# Designing a minibinder against YafQ

The target is the bacterial mRNA interferase YafQ.

Target sequence: MKKFLEVAEKLAHEKPLGPKYRNRRLVGNFKGRWECHIEPGWLLVYLKTDQEIIFERTGTHSDVFK

Starting binder: MPKQVDVLAGIEENGKYSVKLRDYETGEEMQYEVDPEKVRVRLVRENGRIRYYALAVDKNGNDLVFEVVKPEHIGLLAFLMANNQ

This is the structural model for those sequences.
Amino acid sequence: MKKFLEVAEKLAHEKPLGPKYRNRRLVGNFKGRWECHIEPGWLLVYLKTDQEIIFERTGTHSDVFK
Amino acid sequence: MPKQVDVLAGIEENGKYSVKLRDYETGEEMQYEVDPEKVRVRLVRENGRIRYYALAVDKNGNDLVFEVVKPEHIGLLAFLMANNQ
């Protein structure tokens, strides 16, 4: 839970997540979305625009991409 | 403007998902059964300030929008967003 809040705070304030969260842009049907690893086995998928960030899915890889 | 709330809990019981909230101004507690696949958190940057919104859809298909006053409470929504619960 603490790592989730750290990621949320960093994204909200446009701070870099750092390499441990393995942030990457998604493509295809997930265009405009990003993925990061809150911790091993726990993903967060979010939509990022100039004005807002929307947390859309979180959980294991199978939970997020089913 | 969306109602300002504290998030008290994300709840799963027998495959049903609920969010428990407290009205920030009045202290009234509320609970909504929600579709966990439609729970979102929207972060909006306004004039150097970050506002946090919980977005959901209740069991009847009604859109729910609340402003989450304490950012640390958005972690309680992550339980519902996992949608494997």

All structures here, and all verdicts on whether a change strengthens, weakens or preserves binding, come from computation rather than measurement.

## The binder's fourth strand and its helix

Step 1. What does p.Leu43Phe/p.Ala78Glu/p.Asn84Leu do to the starting binder?

Prediction: The changes are tolerated, with no clear gain, so the starting design stays. On the binder's fourth strand, Phe43 keeps leucine's backbone hydrogen bond to target Ile53 and extends its packing to target Ala8, Glu9 and Ile53. In the helix, Glu78 meets target Phe4 as alanine did, while Leu84 makes no lasting contact. Binder Arg40 loses a hydrogen bond, perhaps offsetting the extra packing.

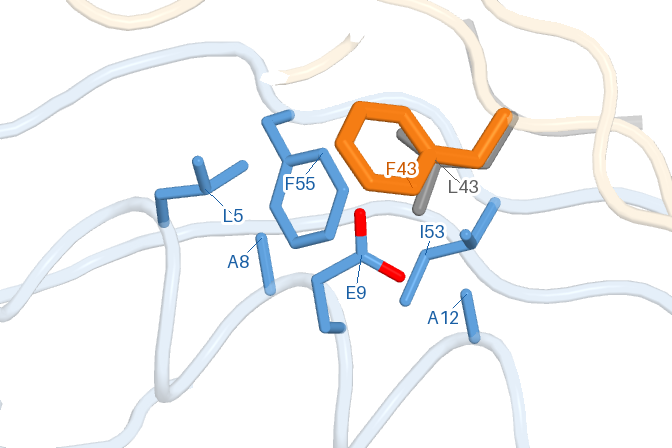
Close-up of p.Leu43Phe (old side chain gray, new orange) with target Ala8, Ala12, Ile53 and Phe55 (blue). The close-ups each come from a single predicted structure, whose polar contacts are dashed; the description keeps to bonds found in a majority of the models.

Step 2. How does p.Ala78Met/p.Phe79Tyr/p.Asn83Gln, all in the helix, fare?

Prediction: It binds better in the model and becomes the best design so far. Alanine reached only target Phe4, whereas the longer, greasy Met78 also covers Trp42 and Thr58. Tyr79 has no stable contact here, and Gln83 gives up hydrogen bonds to target Lys66. Methionine is a plausible cause, though it is not isolated.

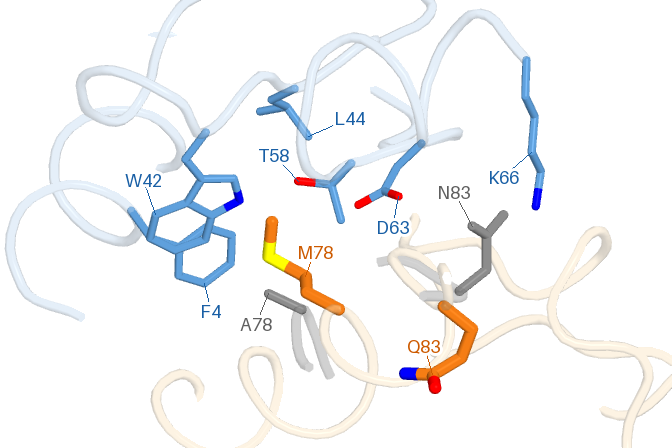
Close-up of p.Ala78Met/p.Asn83Gln with target Phe4, Trp42, Thr58 and Lys66.

Step 3. What about p.Arg40Tyr/p.Glu72Asp/p.Met81Trp?

Prediction: It is far less likely to bind, by the model, which finds no reliable placement. Binder Arg40 lay against target Ile54 and Glu56, and Met81 against Phe55 and Glu56, while Glu72 was marginal. Rigid rings may fit poorly where flexible chains lay.

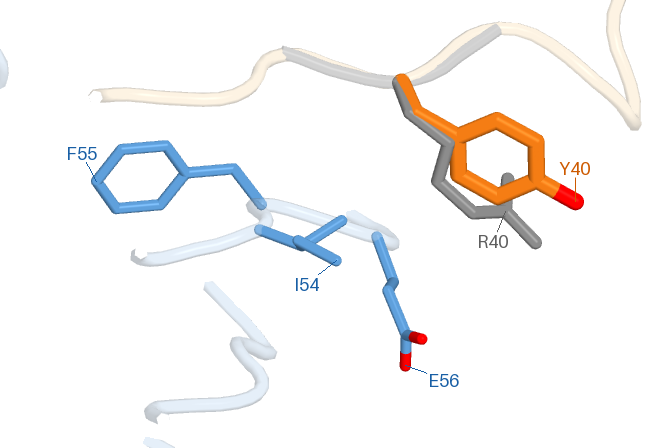
Close-up of p.Arg40Tyr with target Ile54, Phe55 and Glu56.

Step 4. And p.Arg40Asn/p.Arg42Ala/p.Glu72Lys?

Prediction: This is strongly damaging, and the complex again has no dependable arrangement. Both binder arginines packed against target Ile54, and Arg42 formed a salt bridge with target Glu52. Shorter, neutral replacements probably serve this acidic strand badly.

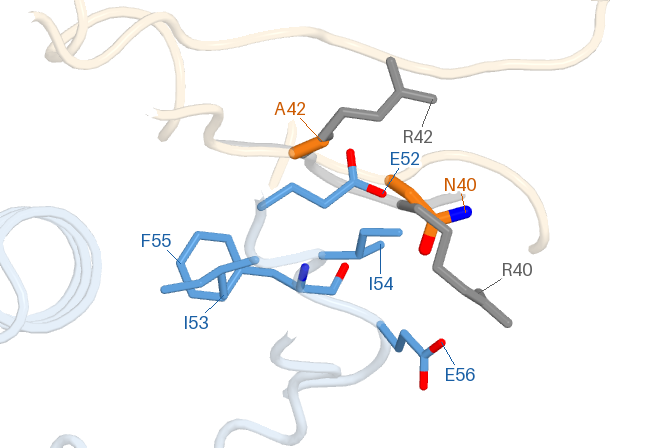
Close-up of p.Arg40Asn/p.Arg42Ala with target Glu52, Ile54 and Glu56.

## The helix and surrounding positions

Step 5. What happens with p.Met81Lys alone?

Prediction: It binds far better in the model and is carried forward. Methionine packed on target Phe55 and Glu56, whereas lysine donates a hydrogen bond to the Glu56 backbone, and binder Arg40 loses its own bond there. Binder Met78 trades target Thr58 for Glu56 and Arg57. A flexible chain ending in an amine appears well suited to this backbone oxygen.

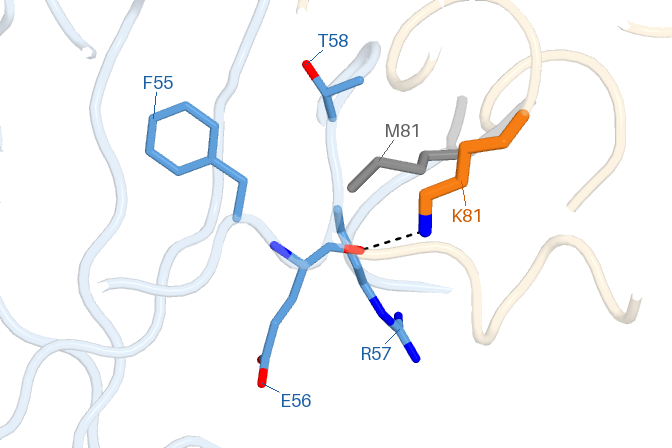
Close-up of p.Met81Lys with target Phe55, Glu56 and Arg57.

Step 6. What follows from p.Glu37Gln/p.Gly48Ser/p.Leu76Asp, two loop changes and one in the helix?

Prediction: The set is advantageous and gives the new best design so far. Neither loop position holds the target before or after, and position 76 only grazes target Met1. Elsewhere, binder Tyr52 gains target Ala8 and binder Pro71 gains target Leu5. The changed residues' own contacts do not explain the result.

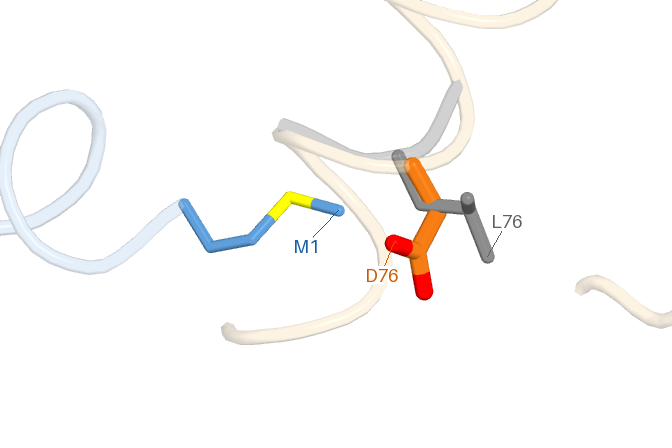
Close-up of p.Leu76Asp with target Met1.

Step 7. How does p.Arg42Lys/p.Leu55Tyr/p.Met78Asn compare?

Prediction: It is far inferior by the score, with no trustworthy binding arrangement. Binder Met78 spanned target Phe4, Phe55, Glu56 and Arg57, which short, polar asparagine probably cannot do. Lysine at 42 keeps the charge but may alter the pairing with target Glu52, and binder Leu55 only skimmed target Ile54. The blame cannot be apportioned.

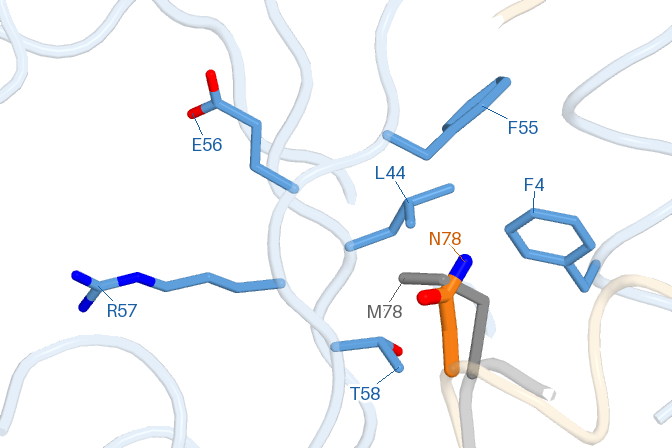
Close-up of p.Met78Asn with target Phe4, Phe55, Glu56 and Arg57.

Step 8. What is the effect of p.Tyr52Met/p.Lys81Tyr/p.Ala82Arg?

Prediction: The design binds much worse in the model. On the binder's fifth strand, Met52 loses tyrosine's contact with target Ala8. Tyr81 packs on target Arg57 and Thr58 without lysine's hydrogen bond, and Arg82 leaves Thr58 for target Trp42 and Gly59. The new contacts seem a poor exchange.

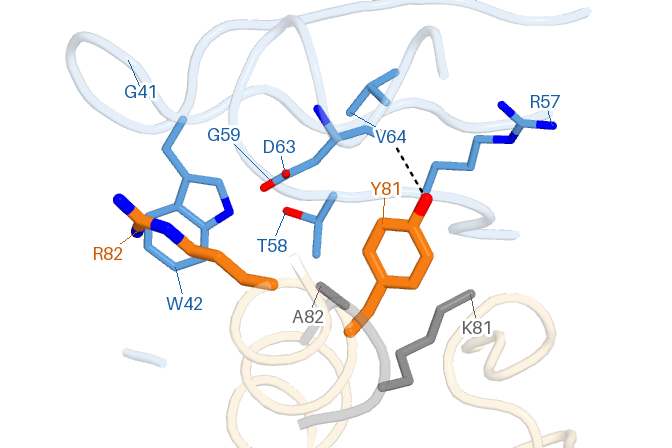
Close-up of p.Lys81Tyr/p.Ala82Arg with target Trp42, Arg57, Thr58 and Gly59.

## The paired strands

Step 9. What does p.Val41Leu/p.Leu43Ile/p.Tyr79Lys do?

Prediction: It is highly damaging. Binder residues 41 and 43 keep their backbone bonds to target Phe55 and Ile53, and Leu41 adds packing on Phe4 and Phe55. However, Ile43 stops packing on Ile53, and the binder shifts. Tyr79, which in the best design so far covers target Met1, Phe4 and Trp42, becomes a lysine touching only Met1. That hydrophobic patch probably prefers a ring to a charge.

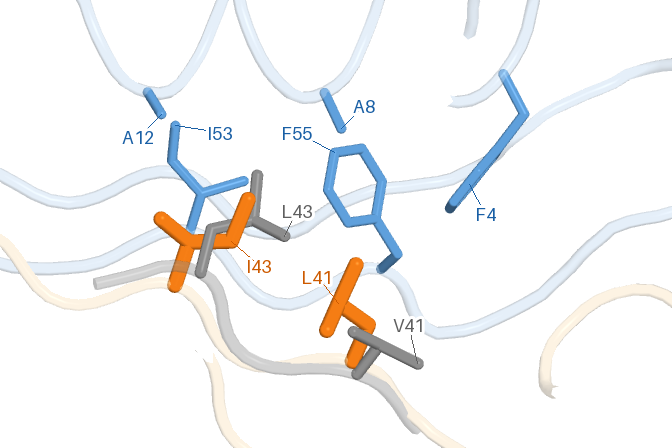
Close-up of p.Val41Leu/p.Leu43Ile with target Phe4, Ala8, Ile53 and Phe55.

Step 10. And p.Arg42Gln/p.Arg45Ser/p.Tyr79Phe?

Prediction: By the model, binding is much less likely. Gln42 reduces the salt bridge with target Glu52 to a neutral hydrogen bond. Ser45 gives up packing on target His13 for a backbone bond to Gln51. Phe79 keeps tyrosine's contacts and adds target Ile38, so suspicion falls more on the lost arginines.

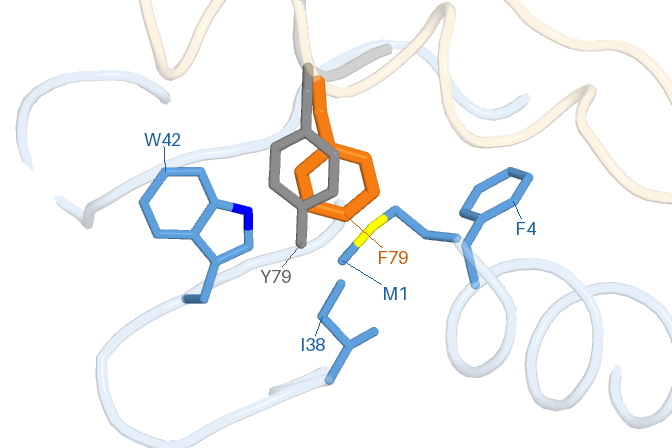
Close-up of p.Tyr79Phe with target Met1, Phe4, Ile38 and Trp42.

Step 11. What about p.Leu43Val by itself?

Prediction: It is far inferior by the score. Valine keeps the backbone bond to target Ile53 and contact with Phe55, and gains Ala12, but no longer packs on Ala8 or Ile53. Since phenylalanine was tolerated and isoleucine was not, both alongside other changes, this hollow between the target's helix and strand may need reach without branching near the backbone.

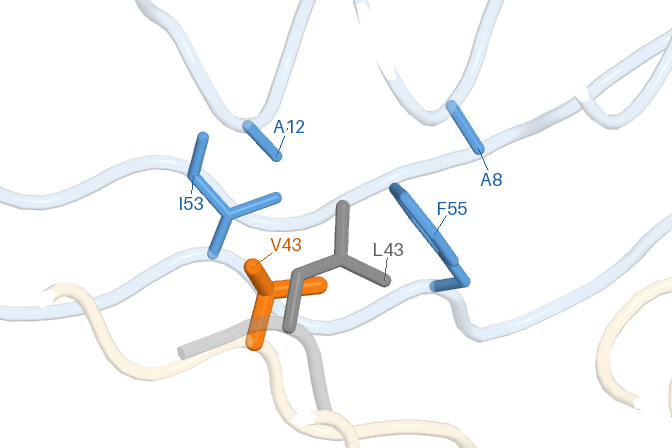
Close-up of p.Leu43Val with target Ala8, Ala12, Ile53 and Phe55.

## Helix and strand against the target's sheet

Step 12. How does p.Asn14Asp/p.Met78Ala/p.Lys81Met fare?

Prediction: It binds far worse in the model. Two helix positions revert to their starting residues, and the binder shifts. Ala78 retains only target Phe4, while Met81 packs on target Phe55, Glu56 and Arg57 without the hydrogen bond. Binder loop position 14 stays out of contact. The result agrees with steps 2 and 5.

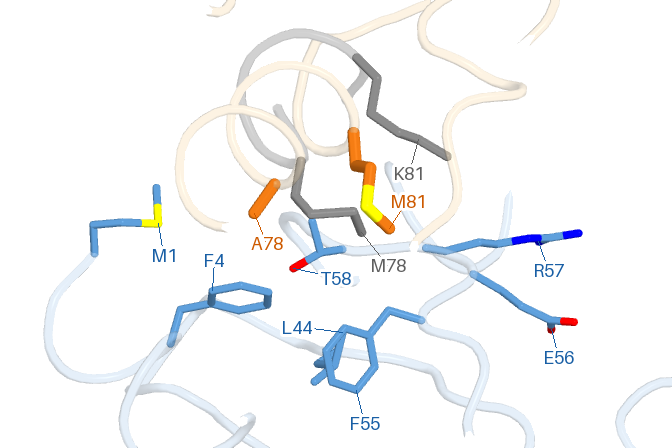
Close-up of p.Met78Ala/p.Lys81Met with target Phe4, Phe55, Glu56 and Arg57.

Step 13. What comes of p.Arg40Ile/p.Pro71Arg/p.Gln85Glu?

Prediction: The combination is severely damaging. Ile40 only brushes the strand that arginine packed against, and Arg71 trades packing on target Leu5 for a salt bridge with Glu9. At the binder's tail, Glu85 loses hydrogen bonds to target Thr58 and Lys66. Glutamate cannot donate as glutamine does, and nearby target Asp63 may repel it.

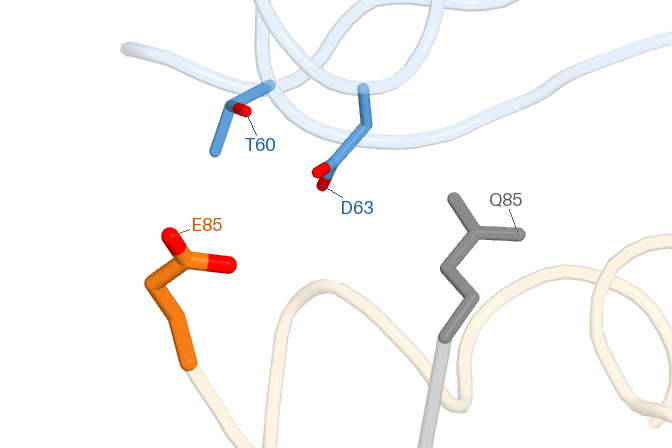
Close-up of p.Gln85Glu with target Thr60 and Asp63, the old binder laid onto the new pose.

Step 14. What about p.Arg40Thr/p.Arg42Tyr/p.Arg45Met, all on one strand?

Prediction: This is much less likely to bind, by the model. Met45 leaves target His13 to pack broadly on Ala12 and Gln51 through Ile53. But Thr40 makes only glancing contact, and Tyr42 keeps target Ile54 while losing the salt bridge. Added packing apparently cannot replace positive charge beside target Glu52 and Glu56.

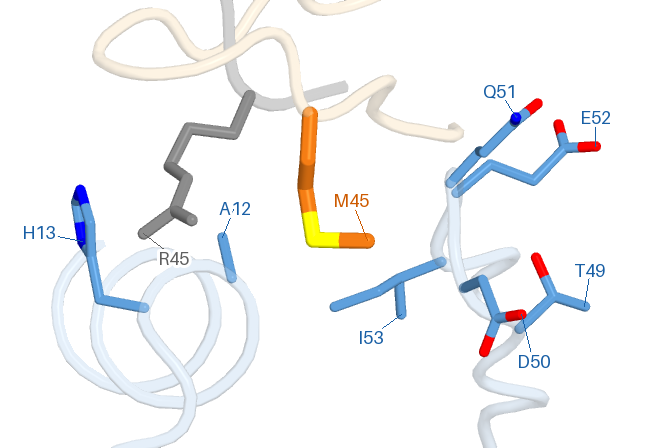
Close-up of p.Arg45Met with target Ala12, His13, Gln51, Glu52 and Ile53.

Step 15. What does p.Ala82Phe do alone?

Prediction: The design is greatly inferior by the score. Alanine sat against target Thr58, whereas the ring lies on Gly59 and Thr60, and binder Arg40, Leu43 and Tyr52 each lose a contact. Like Arg82 in step 8, it may be too large to nestle here.

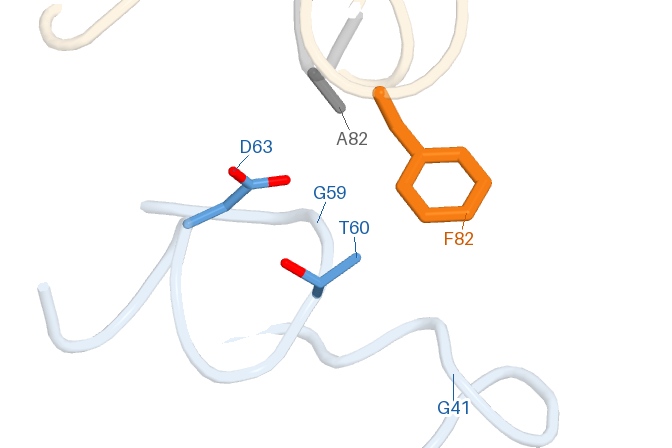
Close-up of p.Ala82Phe with target Gly59 and Thr60, the old binder laid onto the new pose.

Step 16. How does p.Pro71Met/p.Met78Leu/p.Tyr79Phe compare?

Prediction: It binds much worse in the model. Met71 keeps proline's contact with target Leu5. Leu78 holds target Phe4 and Phe55 but swaps Glu56 and Arg57 for Thr58, and Phe79 retains only faint contacts. Leucine may lack methionine's reach, though no change is isolated.

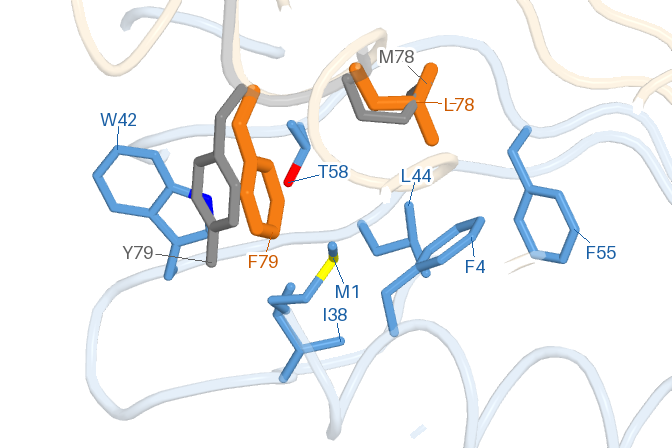
Close-up of p.Met78Leu/p.Tyr79Phe with target Phe4, Trp42, Phe55 and Thr58.

## What YafQ asks of a binder

The best design overall comes from step 6 and also carries the changes from steps 2 and 5. It is predicted to bind far better than the start, with a confidently modelled interface.

Final binder: MPKQVDVLAGIEENGKYSVKLRDYETGEEMQYEVDPQKVRVRLVRENSRIRYYALAVDKNGNDLVFEVVKPEHIGDLMYLKAQNQ

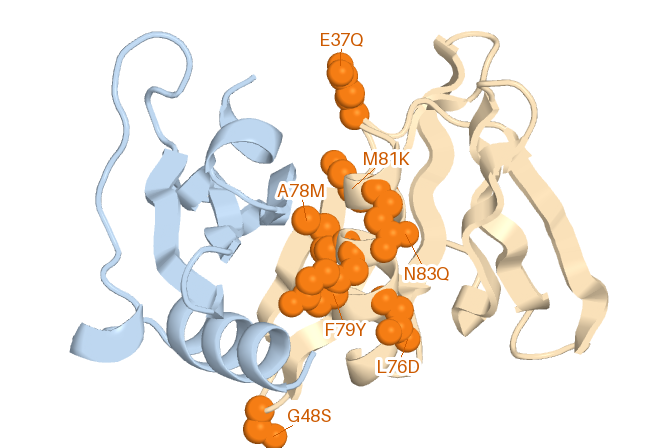
The final complex, target pale blue and binder pale orange, with side chains that differ from the start as orange spheres.

The predictions favor a binder strand paired through Val41 and Leu43 with target Phe55 and Ile53, with Leu43 reaching toward the target's helix. Long, positive Arg40 and Arg42 suit the target's Glu52, Ile54 and Glu56 face, while binder Arg45, Ile50, Tyr52 and Pro71 line its helix.

In the binder's helix, they favor flexible, hydrophobic Met78 and aromatic Tyr79 around target Phe4, Lys81 donating to the target's Glu56 backbone, and small Ala82 against target Thr58, with Gln85 hydrogen bonding from the tail.

Single changes argue most clearly against valine at binder position 43, a bulky ring at 82 and methionine in place of Lys81. Combined changes also warn against removing the strand's arginines, shortening Met78, or placing a charge at 79 or 85.